The target is a cyanobacterial protein containing a forkhead-associated (FHA) domain. The binder, a 93-residue minibinder, sits on a site of strands and adjoining loops that mixes hydrophobic, polar and charged side chains.

Target sequence: MMSNLPPSTASSSSPLHFLQQHPLLLDALLMNCNYDLDEVTRLIQPALAASDRCQRTPYYIQAVAVGNTHFLMTNAATVQATEITPQPSTWLVGRSPACAITIVNRLVSRCHAVIGYQTTYGFYIADLSSSNGTRVNHRRLVPSERCSLQDGDLLQLGGLKLEFFLVSQVRQLAAIDETTCY

Starting binder: MSSNELKKVTLDFDGEELTLYRKSKEQKETLQELFKEGDNVTIEVDGLELKGKIKASAKNGIVFEAEKDGKDYIGHLFLDDDLVSVDIFDITD

Predicted complex (target, then binder):
């Protein structure tokens, strides 16, 4: 326990600075956290240190789910925050600039895979008939197959390896058994 | 895919038409048998009509590519347990 360092605020961007660069995401997160900015900041803090979680690869794709707000982050490409309601949301992954996650790697197809979210299923990945295939924990996916994603899964997009991380917390859900009186 | 919505997807190839609004146990193998890589297909969903080609087919789904009005699309149709799910992405350069 104490062999681990305290959460490092010096090694990553300030949560407030990150949130200021993504005002629509900030608004959605505030709504999901009962407008408690300290809680939004605390929730985002681990997401900003995702590269420190990498153990097997230098790259990650991290999904963040807070209530009905979902978005992806990555150090392998530029990621835009995406907010969803009860409807599923999907992110195209590949070399094409049309992808939500654009990965500049010659072993990755232009439209390689889709990562999506469904309220009752969670996060998943499906291969879009990529040239070099998609693997989750060393198992090659059948094209079009949806494979559930769990925190710490190893993804292989062709020859590119990355780790999948999941930050899934909702303050209001943690208080389900409390009385609603204040 | 929608929690309370039946999605209607109409597929037309070689003059035959197939309309999907949910997964059918008797028809899931039909998708794989009906759609082979390279087949021409017309896909209509939510008022959008796309003419394209099958890029891959499997027991429970297809991947297709299409072009319309100078735009390029890739799509993924998947038969969930009870529902049809279709994702269509504009991939124009």
């Amino acid at each position: 326990m104490m062999s681990n360092l305290p959460p490092s605020t010096a090694s990553s961007s300030s949560p407030l600075h990150f949130l200021q660069q993504h005002p629509l995401l900030l608004d959605a997160l505030l709504m999901n956290c009962n407008y408690d900015l300290d809680e939004v900041t605390r929730l985002i803090q681990p997401a900003l240190a995702a590269s420190d979680r990498c153990q097997r690869t230098p790259y990650y794709i991290q999904a963040v789910a807070v209530g009905n707000t979902h978005f992806l982050m990555t150090n392998a490409a530029t990621v835009q925050a995406t907010e969803i309601t009860p409807q599923p949301s999907t992110w195209l992954v590949g070399r094409s600039p049309a992808c939500a996650i654009t990965i500049v790697n010659r072993l990755v197809s232009r439209c390689h895979a889709v990562i999506g979210y469904q309220t009752t299923y969670g996060f998943y990945i499906a291969d879009l008939s990529s040239s070099n295939g998609t693997r989750v924990n060393h198992r090659r996916l059948v094209p079009s197959e949806r494979c559930s994603l769990q925190d710490g899964d190893l993804l292989q997009l062709g020859g590119l390896k990355l780790e999948f991380f999941l930050v899934s917390q909702v303050r209001q859900l943690a208080a389900i058994d409390e009385t609603t009186c204040y | 895919m929608s929690s309370n919505e039946l999605k209607k997807v109409t597929l037309d190839f070689d003059g035959e038409e197939l309309t999907l609004y949910r997964k059918s146990k008797e028809q899931k193998e039909t998708l794989q048998e009906l759609f082979k890589e390279g087949d021409n297909v017309t896909i209509e969903v939510d008022g959008l009509e796309l003419k394209g080609k099958i890029k891959a087919s499997a027991k429970n789904g297809i991947v297709f590519e299409a072009e319309k009005d100078g735009k390029d699309y890739i799509g993924h149709l998947f038969l969930d347990d009870d529902l049809v799910s279709v994702d269509i992405f504009d991939i124009t350069d």

All structures here are predictions, and every effect on binding is computed from them rather than measured. Each design applies swaps to the template, the best binder so far, beginning with the starting sequence. Swapped residues always belong to the binder.

## Design 1

Problem: What does D90->H, in strand 7, do to binding?

Solution: It is expected to reduce affinity. D90 only grazes target A98, yet with histidine the binder cannot be placed reliably. That faint contact does not explain the loss.

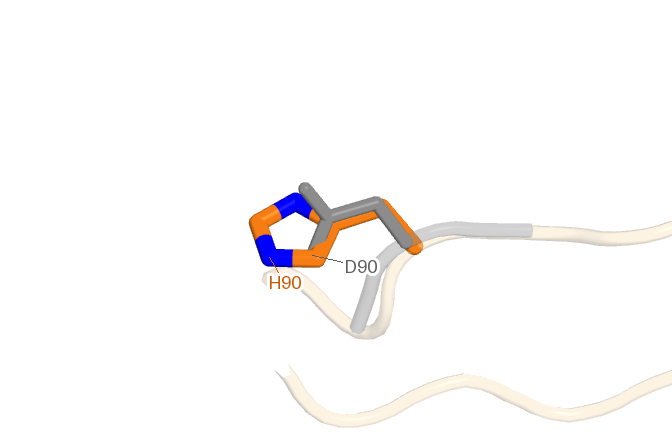
D90->H laid onto the template's pose, with the old side chain gray, the new one orange and no target residue (otherwise blue) near enough to draw. Dashes in these pictures mark polar contacts in a single prediction; the text follows the consensus of the predictions, so the two can differ.

## Design 2

Problem: How does A56->S, in strand 4, fare?

Solution: The swap is expected to enhance affinity and enters the template. Both residues lightly brush target S129 and P143. A hydroxyl may suit this partly polar spot, though the contacts show no clear cause.

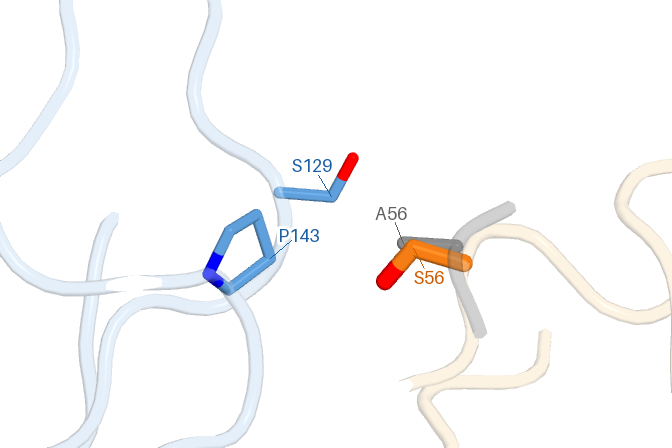
A56->S beside target S129 and P143.

## Design 3

Problem: What follows from I74->M in strand 6 with I91->G in a loop?

Solution: Predicted affinity falls sharply. In the template, I74 rests against target C111 and L128, and I91 against target A98 and C111; the new design has no dependable placement. Disrupted hydrophobic packing is plausible, but neither swap can be singled out.

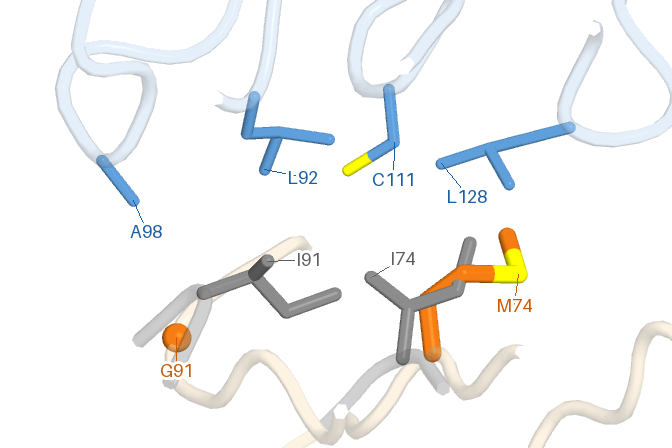
I74->M and I91->G with target L92, A98, C111 and L128.

## Design 4

Problem: What is the effect of A58->Y in strand 4?

Solution: It is expected to reduce affinity greatly. Alanine just reaches target V142, P143 and S144, whereas tyrosine leaves the binding mode uncertain. The ring is probably too bulky so near this target loop.

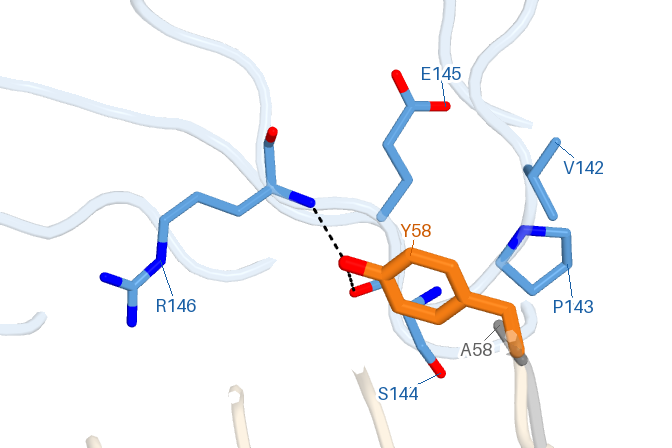
A58->Y beside target residues V142 through R146.

## Design 5

Problem: How does S85->Q, in strand 7, compare with the template?

Solution: Enhanced affinity is expected, and the swap is kept. Serine hydrogen-bonds to target R146; the longer glutamine bonds to target Y124 too, which likely helps. Elsewhere, binder A58 and F78 gain packing against target V142 and E145, respectively. The backbone of binder L77 bonds to target S144, while binder H76 loses its bond to that residue's backbone.

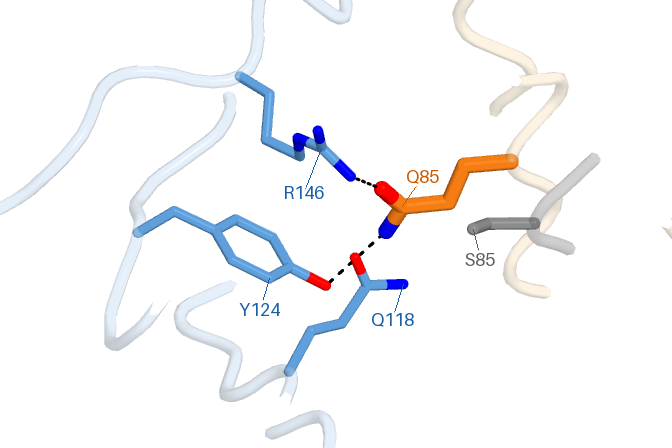
S85->Q with target Q118, Y124 and R146.

## Design 6

Problem: What happens with S57->R in strand 4?

Solution: A large drop in affinity is predicted. Serine skims target P143, and arginine merely skims target S144. Meanwhile, binder S56 and V63 lose contacts with target S129, and binder A58 with target V142, suggesting that the long, charged side chain unsettles its neighbours.

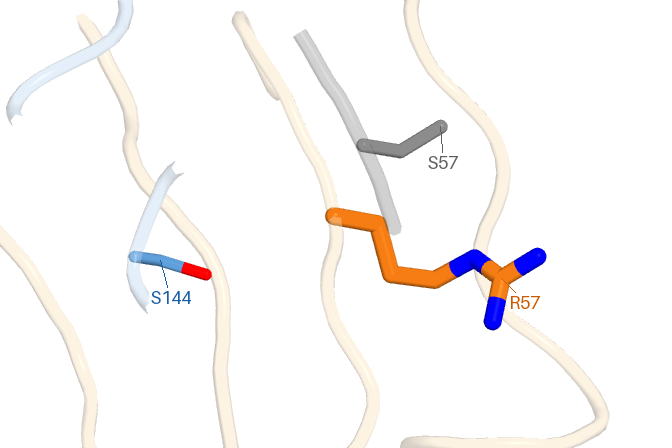
S57->R near target S144.

## Design 7

Problem: Does G61->S, in strand 5, help or hurt?

Solution: It is expected to reduce affinity. Glycine hardly meets target S144, while serine packs against it and hydrogen-bonds to its side chain and backbone. However, binder S56 loses contacts with target S129 and P143, and binder A58 with target V142. The new bonds apparently fail to repay those losses.

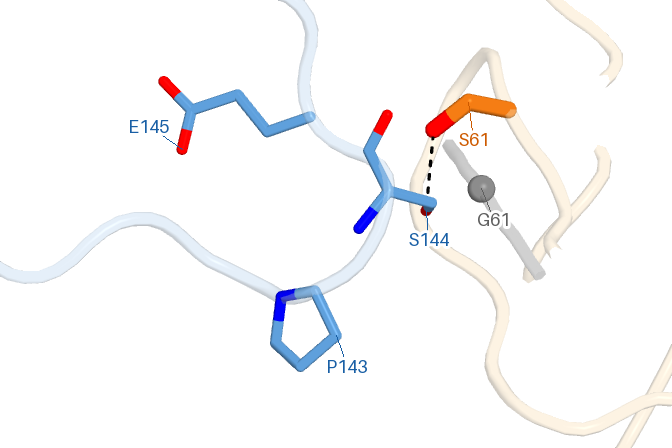
G61->S with target P143, S144 and E145.

## Design 8

Problem: What does D87->H, in strand 7, change?

Solution: Computed affinity declines. Either residue lies against target T90, but binder contacts with target S129 and V142 disappear. Removing a negative charge near target R146, the salt-bridge partner of D87 in the starting design, may contribute.

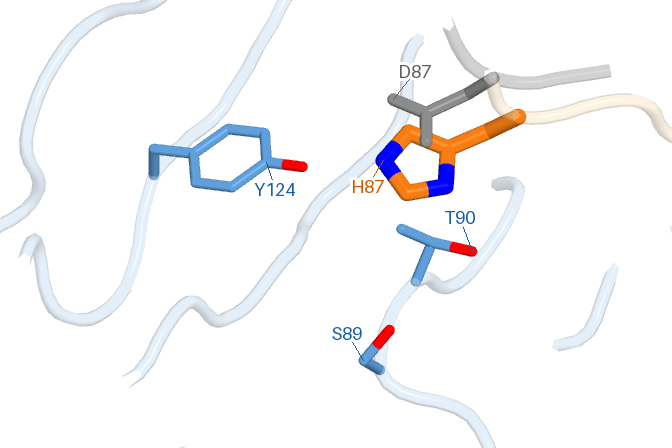
D87->H with target S89, T90 and Y124.

## Design 9

Problem: How does the loop swap I91->L turn out?

Solution: Reduced affinity is expected. Both isomers pack against target C111, so the contacts leave the result unexplained; isoleucine's branching may simply fit better.

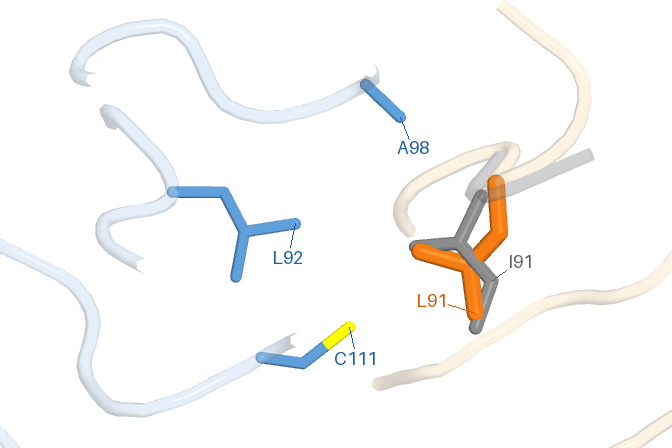
I91->L with target L92, A98 and C111.

## Design 10

Problem: What if I43->V, in strand 3, accompanies D87->H?

Solution: The pair is expected to reduce affinity. Position 43 makes no lasting target contact either way, and position 87 stays against target T90. Binder S56 and A58 lose contacts, much as with D87->H alone.

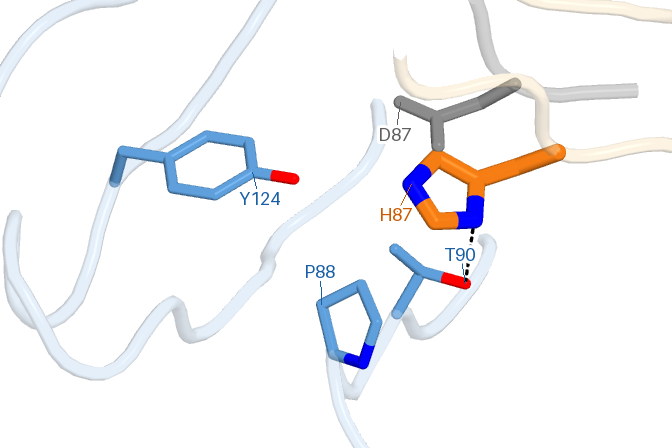
D87->H with target P88, T90 and Y124.

## Design 11

Problem: What comes of pairing S57->G in strand 4 with L83->Y in a loop?

Solution: Together they are expected to enhance affinity, and both join the template. Leucine only grazes target R146; tyrosine hydrogen-bonds to it and to target Q118, also packing against the latter. Glycine gives up a faint touch on target P143, which binder V63 now meets, and binder A58 loses its packing on target V142. Tyrosine's reach and hydroxyl offer a plausible explanation, but neither swap is tested alone.

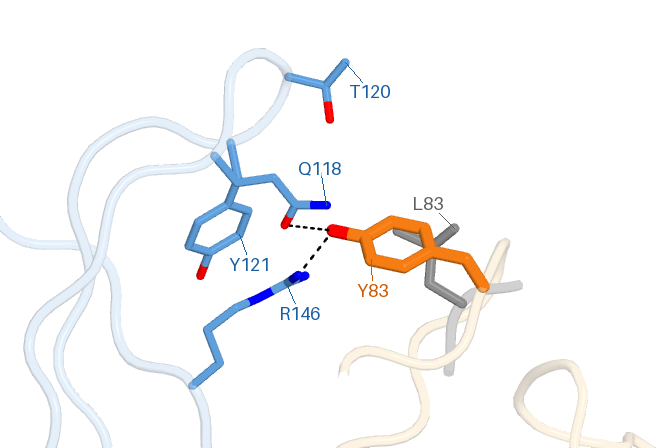
L83->Y with target Q118, T120, Y121 and R146.

## Design 12

Problem: How does the loop swap T30->I fare alongside G61->S?

Solution: Predicted affinity goes down. Neither residue at position 30 engages the target. S61 again adds bonds to target S144, but binder K55 loses its bond to the target L128 backbone, and binder V63 its packing against target S129 and P143. The trade resembles design 7.

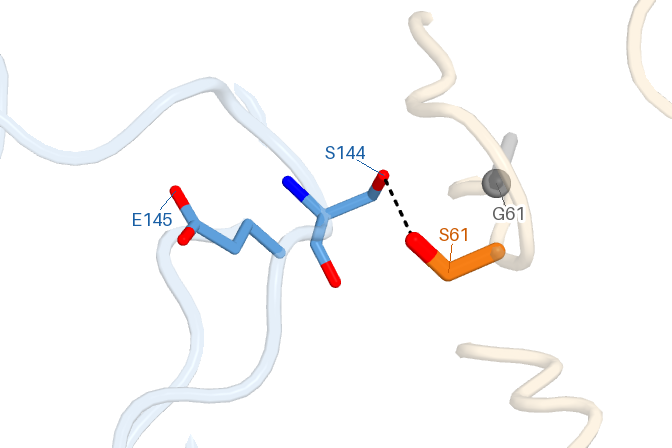
G61->S beside target S144 and E145.

## Design 13

Problem: What does G57->R do in strand 4?

Solution: It is expected to reduce affinity substantially. Neither residue holds a target contact, yet binder K55 and V63 lose the same contacts as in design 12. The harm seems indirect, perhaps through a shift of the strand.

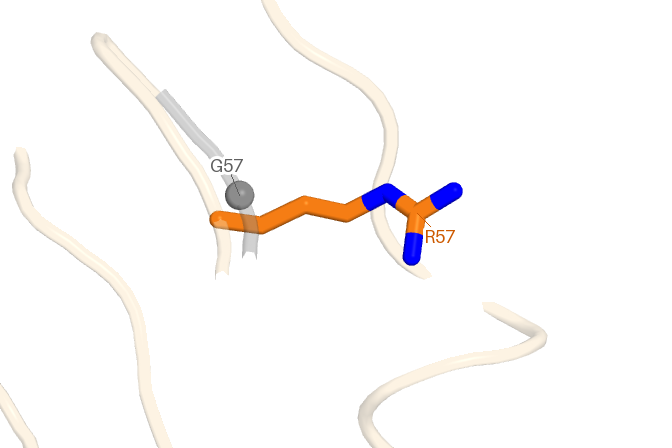
G57->R, with no target residue near enough to draw.

## Design 14

Problem: What results from combining G61->S and D87->H?

Solution: Much weaker binding is predicted. S61 bonds to target S144, while position 87 trades a hydrogen bond to target Y124 for packing against target T90. Binder V63 also loses packing. Each swap is unfavorable alone, and their costs may accumulate.

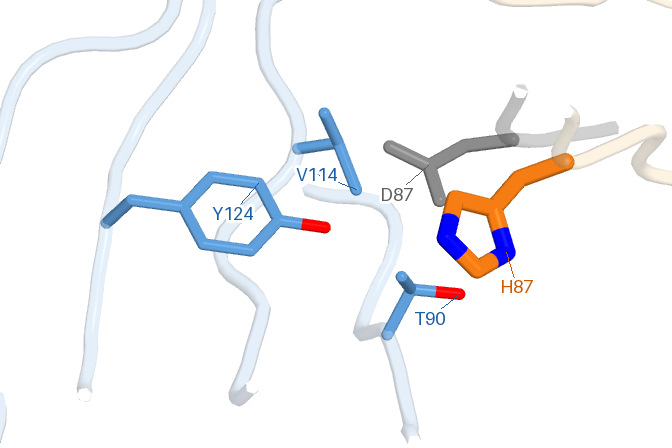
D87->H with target T90, V114 and Y124.

## Design 15

Problem: What if the loop swap K59->E comes with G57->R?

Solution: This design is expected to reduce affinity markedly. Neither position steadily contacts the target before or after, but binder K55 and V63 again lose contacts. A nearby negative charge evidently does not offset the arginine.

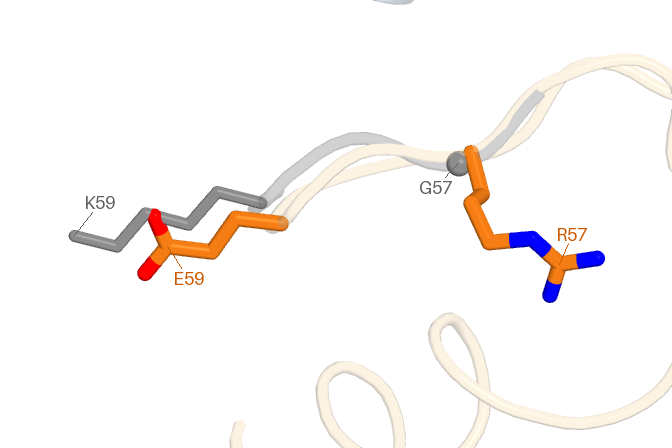
G57->R and K59->E, with no target residue within drawing range.

## Design 16

Problem: How do Y83->S and Q85->L affect binding?

Solution: Expected affinity drops steeply. Serine loses tyrosine's hydrogen bonds to target Q118 and R146. Leucine leans on target R146 but cannot make glutamine's bonds to it or to target Y124. This polar network probably matters, though each swap's share is unknown.

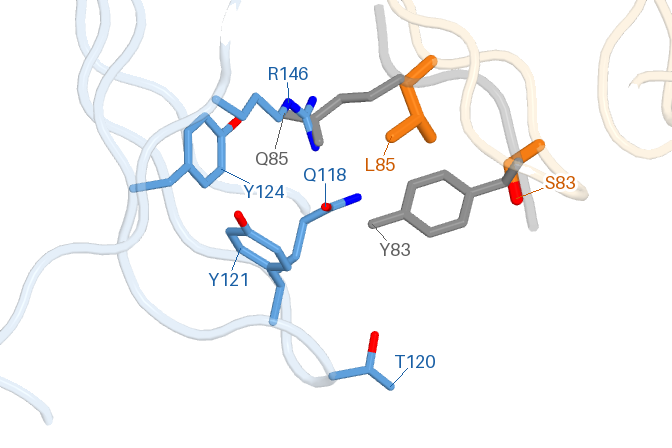
Y83->S and Q85->L with target Q118, Y124, R146 and neighbours.

## Design 17

Problem: What is the outcome of K23->L, in a loop, with G61->S?

Solution: A large reduction in affinity is expected. S61 bonds to target S144 as binder K55, S56 and V63 lose contacts. Position 23 has no stable target contact in either form, so why the loss exceeds that of design 7 is unclear.

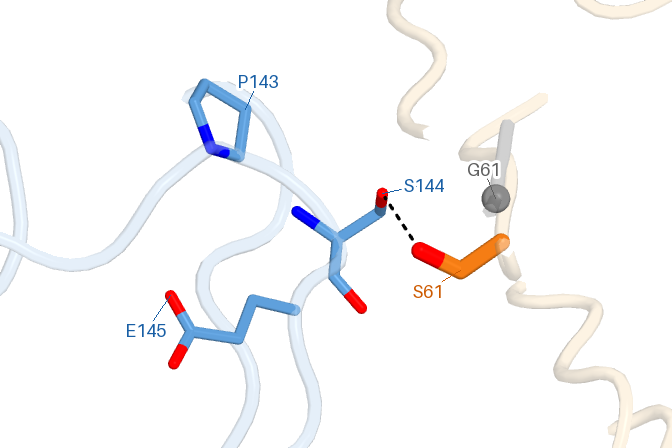
G61->S near target P143, S144 and E145.

## Design 18

Problem: What do I74->L and H76->S, both in strand 6, bring?

Solution: They are expected to reduce affinity severely. I74 packs against target L92, C111 and L128, while H76 rests on target L128 and hydrogen-bonds to target S144. After the swaps, no trustworthy placement emerges. Reshaping one side chain and shortening the other may jointly undo this packing.

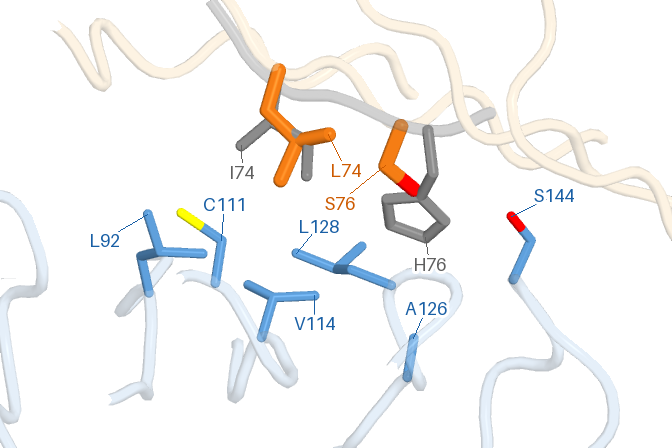
I74->L and H76->S with target L92, C111, L128, S144 and neighbours.

## What the target wants

The best binder is design 11, which carries A56->S, S57->G, L83->Y and S85->Q and is predicted to bind far better than the start.

Final binder: MSSNELKKVTLDFDGEELTLYRKSKEQKETLQELFKEGDNVTIEVDGLELKGKIKSGAKNGIVFEAEKDGKDYIGHLFLDDDYVQVDIFDITD

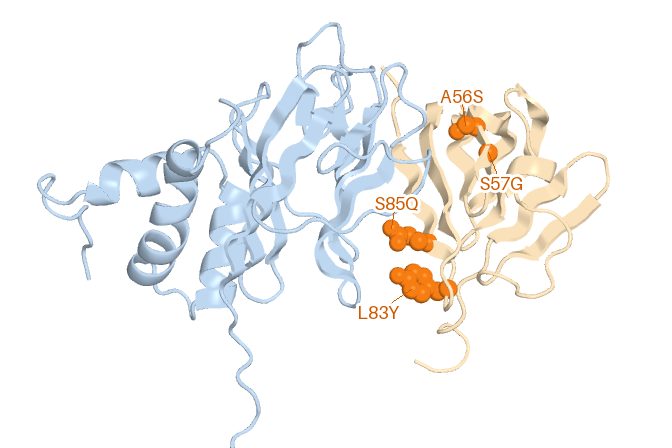
The final complex, with the target pale blue, the binder pale orange and side chains that differ from the start as orange spheres.

The predictions favor a hydrophobic centre, with binder V63, I74, F89 and I91 covering target L92, A98, C111, V114 and L128. Beside it, binder K55, S56 and H76 hydrogen-bond to the target's L128 backbone, S129 and S144, respectively.

They also favor long hydrogen-bonding side chains, binder Y83 and Q85, facing target Q118, Y124 and R146. Acidic residues complete the modelled interface: binder D87 bonds to target Y124, and binder D80 and D93, both untested, form salt bridges with target R146 and R110.

On the binder, the predictions favor small residues at positions 56 to 58 and glycine at 61. They argue against arginine at 57, tyrosine at 58, histidine at 87 or 90, leucine at 91, and serine at 61, whose extra hydrogen bonds repeatedly come with lost contacts nearby.